Q: What is the starting design, and how does it sit?

A: It is an 80-residue, two-helix minibinder against a surface-adhesin protein E-like domain-containing protein from unclassified Polaromonas.

Target: MKTLIMLCCLWCHTLAHAGTDWFNIMGDAADESVNTIEVDPTPVSITGDTRIMRVRVSRSQDRANWDGVIYRSYVSEVLFECPQGVARFLSIDYYRVPGWKGEPYLRREYSQTEPRMMQFRDVEPNPHQRIIRAACQTSNIINN

Starting binder: MSEEYREFRRTTRRQYRGVLQALKNKIAMAKTALEDANGGEYRNFQAQKDKAKRDIVELTRAYRAVMRATYEMAAEEARQ

Co-folded model of the target and the binder:
Amino acid sequence: MKTLIMLCCLWCHTLAHAGTDWFNIMGDAADESVNTIEVDPTPVSITGDTRIMRVRVSRSQDRANWDGVIYRSYVSEVLFECPQGVARFLSIDYYRVPGWKGEPYLRREYSQTEPRMMQFRDVEPNPHQRIIRAACQTSNIINN
Amino acid sequence: MSEEYREFRRTTRRQYRGVLQALKNKIAMAKTALEDANGGEYRNFQAQKDKAKRDIVELTRAYRAVMRATYEMAAEEARQ
Repeated sequence: MKTLIMLCCLWCHTLAHAGTDWFNIMGDAADESVNTIEVDPTPVSITGDTRIMRVRVSRSQDRANWDGVIYRSYVSEVLFECPQGVARFLSIDYYRVPGWKGEPYLRREYSQTEPRMMQFRDVEPNPHQRIIRAACQTSNIINN
Repeated sequence: MSEEYREFRRTTRRQYRGVLQALKNKIAMAKTALEDANGGEYRNFQAQKDKAKRDIVELTRAYRAVMRATYEMAAEEARQ
């Protein structure tokens, strides 16, 4: 009885961490010298044929976005409009350091009237279409 | 059985469901990546295909381990 319970506790802690990690699209989150793109597999929300999901990027060097914001990494919330096959940024939290360490130093929010479509500058092949298709297959219901 | 133990079990079951859903979504993403690599528009198809196959194998193994843990927890409850 107690031995099996202790084994479940140890497995629970280890497996919980494994199940909540980001899904790697490219790169390696532990290697600050490479471009890394990852998606949080747990949607922030699912509404009909749309999803809000988090996407994080760490760049191999400092970059400037289209607004002149200098960053090394960011975490974003992205709205996926699955019937149209597009995704736009809702918000971006920018970091001056790779790997999303510490606190973001600047947050940008984007409205429907001034949209910024999700894309990854200077990344080849660009995974934005693959990410859109993958995000549109996620759910919050366990079937099986 | 103490209320502390019952609350621990409820929390653990909730955590297992969350982990299973995240793994299922990751498996779906990896399968989509494999389908895209087979579809032929990406320049480095083989590297993407190999990564997707590894992801599917590793994530499915993790999913089965979590499922096994939930079955063993349920079996232990039935013996009480």

All structures and binding outcomes here are computed, not measured. Helix 1 makes most of the contacts: binder M29 nestles among target F23, V39, P41, A134 and T138, with hydrogen bonds and a salt bridge on either side. Helix 2 reaches target W11, L15, N24 and R130. Each mutant is compared with the incumbent, the best design so far.

Q: What do R17->W, T32->I and D36->T do?

A: Binder R17 has no lasting contact, T32 rests on target R133 and A134, and D36 forms a salt bridge with that arginine. Predicted affinity decreases. No reliable pose emerges, and removing the charge pair may contribute.

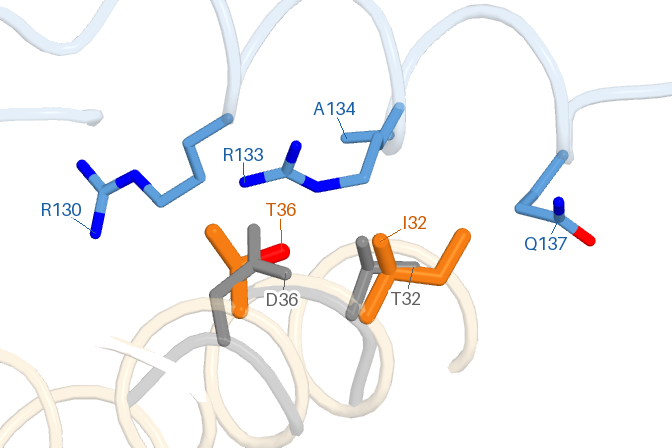
T32->I and D36->T, overlaid on the incumbent's pose near target R133 and A134, with old side chains gray, new ones orange and target residues blue. Only one of the repeated predictions is pictured each time, with dashes for its possible hydrogen bonds; a bond that most other predictions lack is treated as absent in the text.

Q: And Q21->N, K51->F and E76->R?

A: Binder Q21 hydrogen-bonds to target S139 and I141, K51 bonds to the backbone of target N24, and E76 grazes target M1. Computed binding goes down sharply, and the placement is uncertain. Asparagine may be too short, and phenylalanine's ring cannot replace lysine's hydrogen bond.

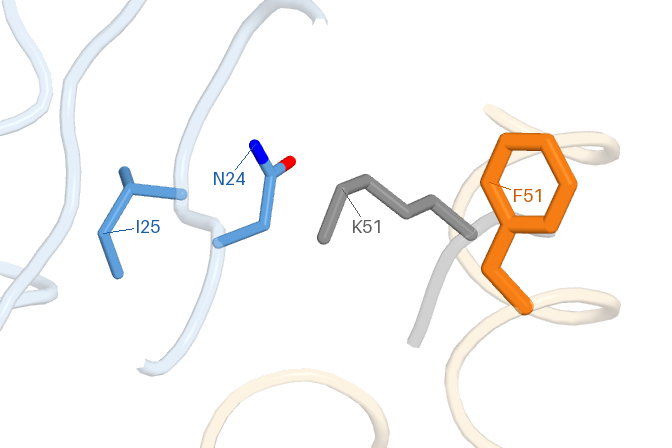
K51->F beside target N24 and I25.

Q: What about T12->I, K24->L and N25->Q?

A: Of these, only binder N25 engages the target steadily, bonding to the backbone of P41 and S139. This mutant is a much poorer predicted binder, with no trustworthy pose. A longer amide might overshoot those backbone partners.

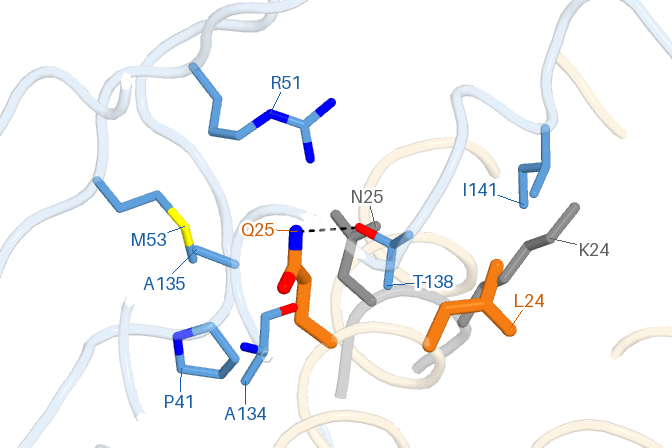
N25->Q and K24->L near target P41, T138 and I141.

Q: How do M29->L, R43->H and K51->H fare?

A: Binder M29 fills its hydrophobic site, R43 has no steady partner, and K51 holds target N24. Predicted affinity decreases greatly. The docking is unresolved, but branched leucine may fit less well than flexible methionine.

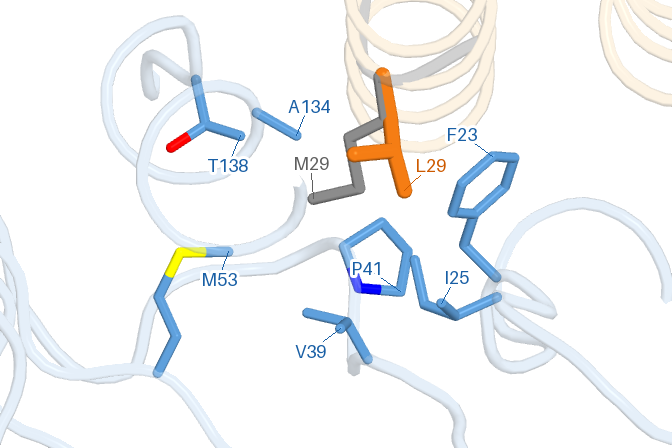
M29->L, overlaid on the incumbent's pose among target F23, V39, P41 and A134.

Q: What follows from K51->R, D55->N and E76->D?

A: Binder K51 bonds to target N24, while D55 and E76 skim target F23 and M1, respectively. Computed binding goes down. Binder A28 gains contact with target Q137, but the shorter D76 loses touch and R51 only brushes target N24 and I25. Keeping the positive charge apparently does not preserve the hydrogen bond.

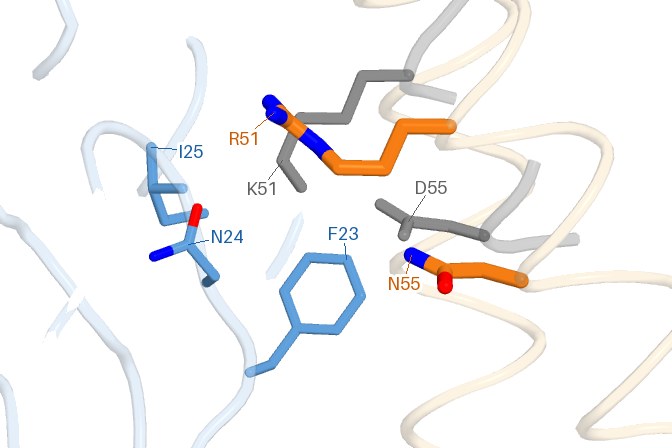
K51->R and D55->N near target F23, N24 and I25.

Q: And L20->M, N38->D and E76->R?

A: Binder L20 and N38 lack stable contacts, and E76 just reaches target M1. The result is a poorer predicted binder. Binder R76 now lies against target L4, and binder F8 against target I5, so the contacts do not explain the loss.

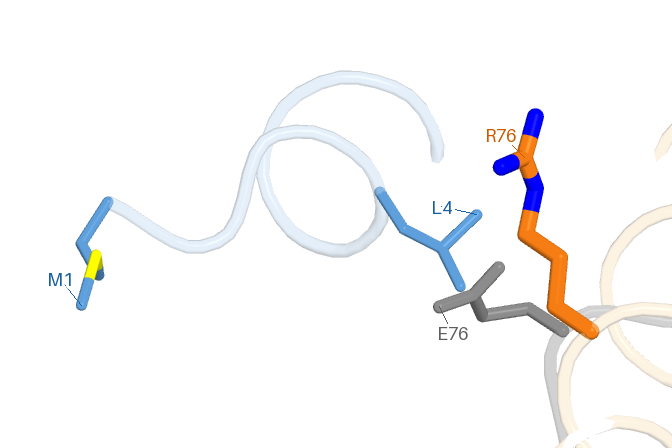
E76->R near target M1 and L4.

Q: What do K26->L, D36->A and R43->I do?

A: Binder K26 bonds to the backbone of target A18 and D21 and lies on target F23 and P41. Binder D36 pairs with target R133, and R43 has no regular partner. Predicted affinity decreases, without a dependable pose. The lost polar links could matter, though their effects cannot be separated.

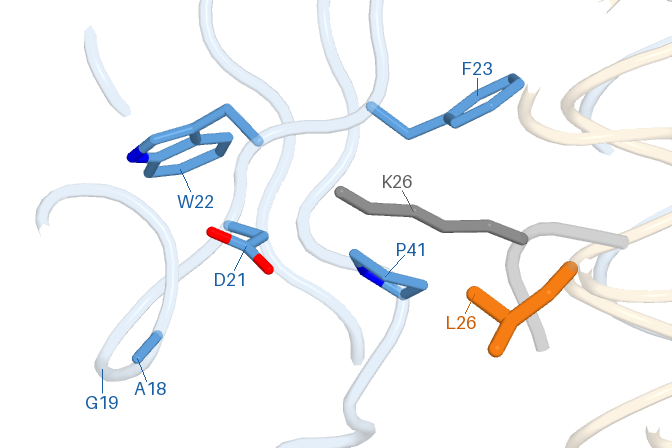
K26->L near target A18, D21, F23 and P41.

Q: What about Y5->R, K24->R and K51->L?

A: Binder Y5 and K24 make no sustained contact, whereas K51 bonds to target N24. Computed binding goes down a long way, and the arrangement is unclear. Leucine's side chain cannot supply that bond, which is one possible cause.

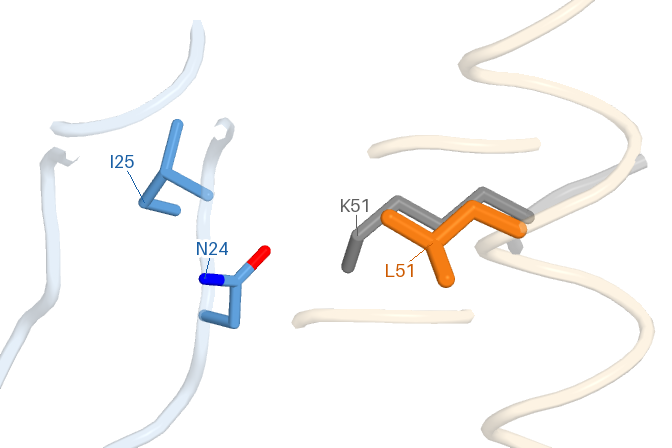
K51->L, overlaid on the incumbent's pose beside target N24 and I25.

Q: How do A28->Q, V66->Y and Q80->V fare?

A: Binder A28 grazes target Q137, V66 leans on target L15, and Q80 has no steady contact. The mutant is a poorer predicted binder. Its pose is doubtful, so crowding by the larger glutamine or tyrosine is only a guess.

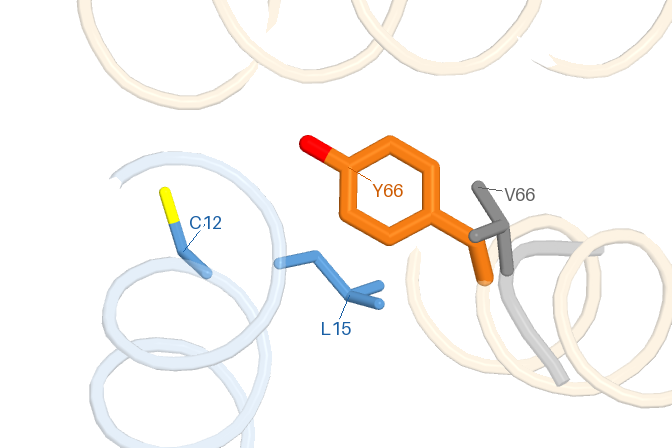
V66->Y near target C12 and L15.

Q: And V19->I, D55->F and Q80->F?

A: Binder V19 sits against target A16 and G19, D55 skims target F23, and Q80 is unengaged. Predicted affinity decreases steeply. No convincing placement appears; perhaps added bulk keeps the helices from approaching the target closely.

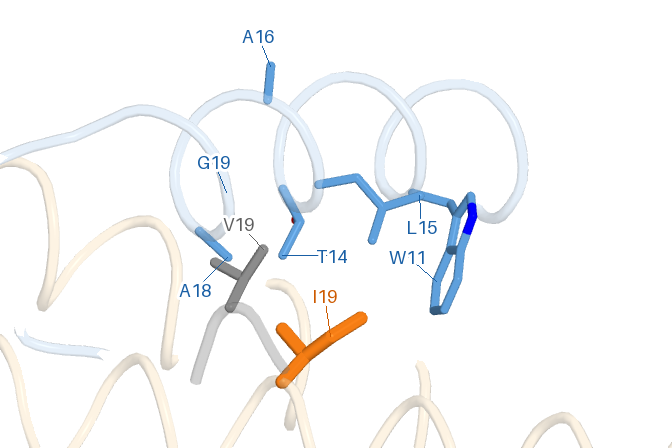
V19->I near target L15, A16 and G19.

Q: What follows from K26->L, T32->A and N44->H?

A: Binder K26 combines backbone hydrogen bonds with packing on target F23 and P41. Binder T32 touches target R133 and A134, and N44 has no lasting partner. Computed binding goes up greatly, and all three edits enter the incumbent.

Binder L26 keeps the packing without the bonds, A32 touches only target A134, and H44 has no steady contact. Binder D36 now packs against target R133 and binder M73 against target L4 and C8, while binder L23 leaves target G19. Leucine suits a nonpolar patch and alanine may allow a closer fit, but K26->L also appeared in a losing mutant, so no single edit earns the credit.

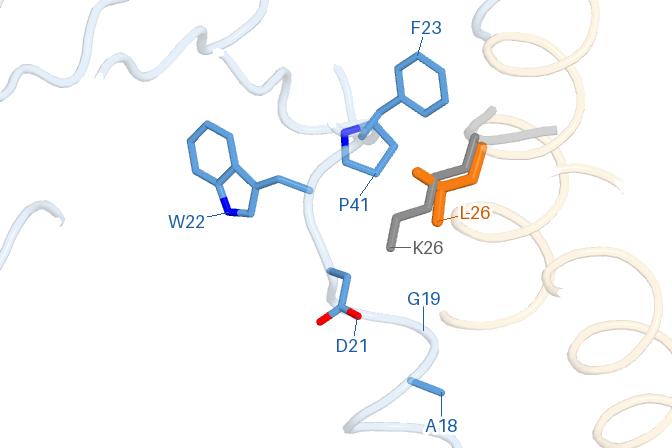
K26->L near target D21, F23 and P41.

Q: What about N25->F, L26->M and D55->Q?

A: Binder N25 bonds to the backbone of target P41 and S139, L26 covers target F23 and P41, and D55 brushes target F23. Predicted affinity decreases. Binder M26 and Q55 keep similar contacts, but the pose shifts as F25 reaches target V39, M53 and I131, among others. Binder M29 loses target V39, and binder Q21 its bond to target S139. The new greasy contacts seem not to repay the lost hydrogen bonds.

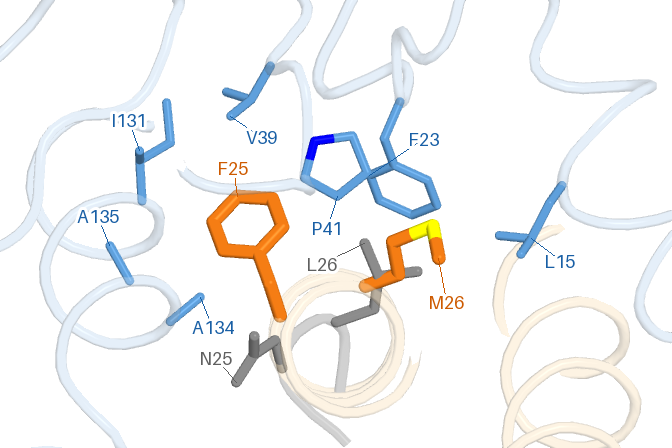
N25->F and L26->M near target F23, V39, P41 and I131.

Q: And Y16->L, Q21->D and M29->I?

A: Binder Y16 touches target C12, Q21 bonds to target S139, and M29 occupies the hydrophobic site. This is a far poorer predicted binder. It docks differently: L16 and I29 have no stable contacts, and D21 only grazes target I142. Changing several anchors together probably undoes the fit.

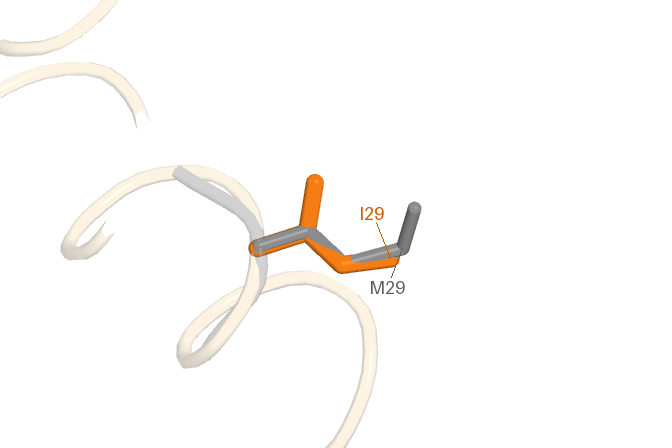
M29->I, with the old binder overlaid on the new pose and no target residue near enough to draw.

Q: What do F8->V, F45->Y and E76->R do?

A: In the incumbent, binder F8 contacts target I5 and C9, F45 meets target P125, and E76 meets target L4. Computed binding goes down heavily, leaving no credible pose. Valine may be too small to replace the ring's packing.

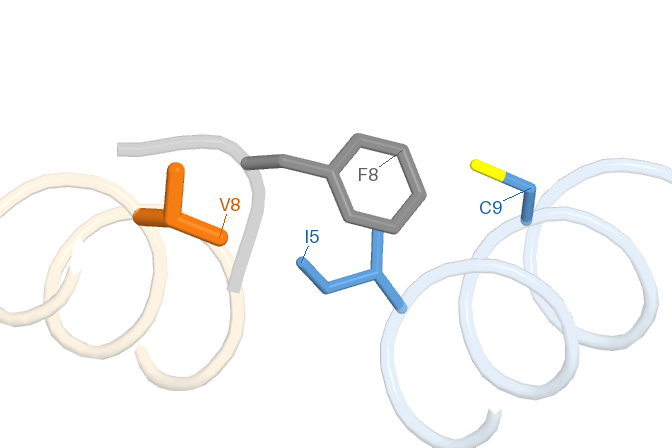
F8->V beside target I5 and C9.

Q: How about F8->P, E41->M and Q48->D?

A: Binder F8 rests on target I5 and C9, E41 skims target N126, and Q48 hydrogen-bonds to target R130. Predicted affinity decreases greatly, and the binder's position is unsettled. Proline may disrupt helix 1, and aspartate has less reach than glutamine.

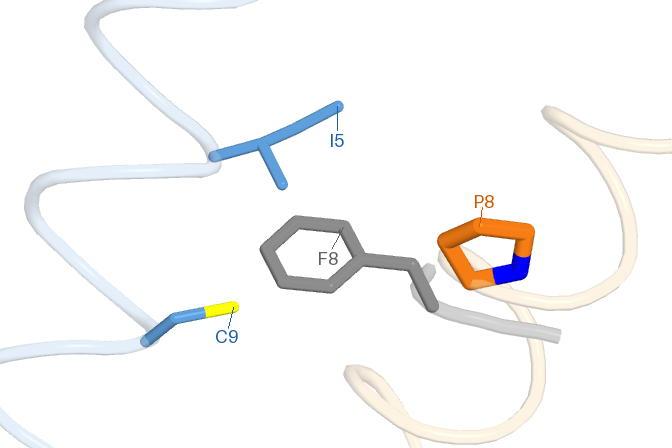
F8->P beside target I5 and C9.

Q: And K49->L, D55->N and Y63->F?

A: Binder K49 and Y63 have no steady contacts, and D55 lightly touches target F23. The mutant is a much better predicted binder and becomes the incumbent, carrying all three edits.

The pose shifts: binder N55 meets target A18, F63 meets target W11, and L49 remains unengaged. Binder E4, Y5 and F8 gather on target L4, while binder Q21 loses its bond to target S139. Removing a negative charge near target D21 might help, but D55->N also occurred in a losing mutant, so the gain belongs to the combination.

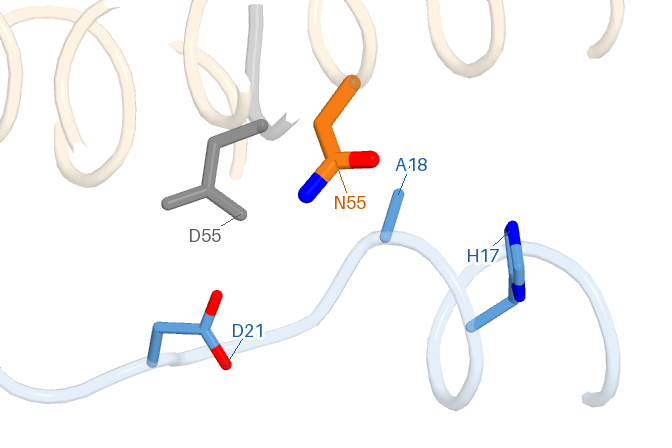
D55->N near target H17, A18 and D21, with the old binder overlaid on the new pose.

Q: What about G18->K, L26->K and F63->Y?

A: Binder G18 grazes target I141, L26 lies on target F23 and P41, and F63 on target W11. Computed binding is essentially unchanged, and the incumbent stays. Binder K18 finds no steady partner, K26 and Y63 keep the packing, and the backbone of binder A32 gains a bond to target R133. Lysine's hydrocarbon stem and tyrosine's ring seem to be adequate substitutes.

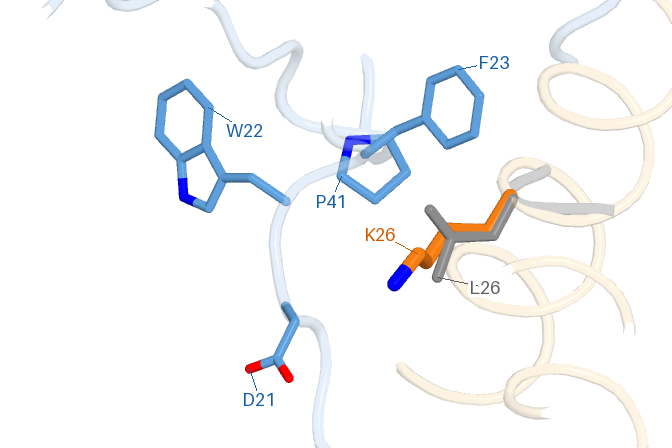
L26->K near target D21, F23 and P41.

Q: Which design is best overall?

A: The one carrying K26->L, T32->A, N44->H, K49->L, D55->N and Y63->F. It is a far better predicted binder than the start, with a confidently modelled interface.

Final binder: MSEEYREFRRTTRRQYRGVLQALKNLIAMAKAALEDANGGEYRHFQAQLDKAKRNIVELTRAFRAVMRATYEMAAEEARQ

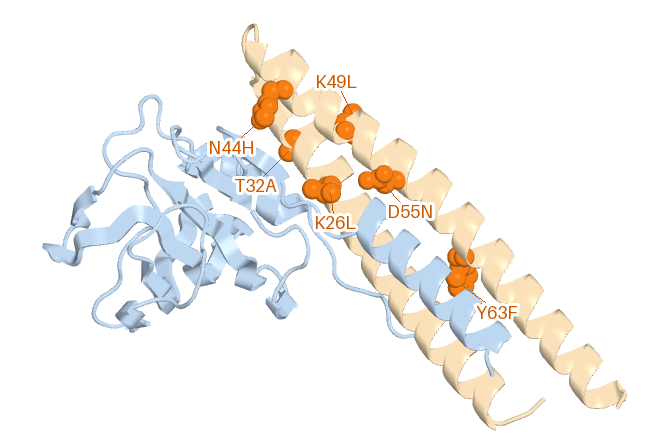
The final complex, with the target pale blue, the binder pale orange and side chains that differ from the start as orange spheres.

Q: What does this target want from a binder?

A: The predictions favor a nonpolar center: methionine at binder position 29, and leucine or lysine at 26, over target F23 and P41. Small A32 fits against target A134. Binder F8 covers target L4, L7 and C8, and an aromatic ring at 63 meets target W11.

Around this, they favor well-placed polar groups. Binder N25 bonds to the target's backbone, and binder H44 and Q48 to target N24. Binder D36 and E41 pair with target R130, D36 also with target R133, and binder K51 with target D21.

They disfavor proline within helix 1, shrinking binder F8 or Q21, and replacing binder N25, M29, D36 or K51, even with similar residues. Since every mutant combines edits, these preferences remain inferences.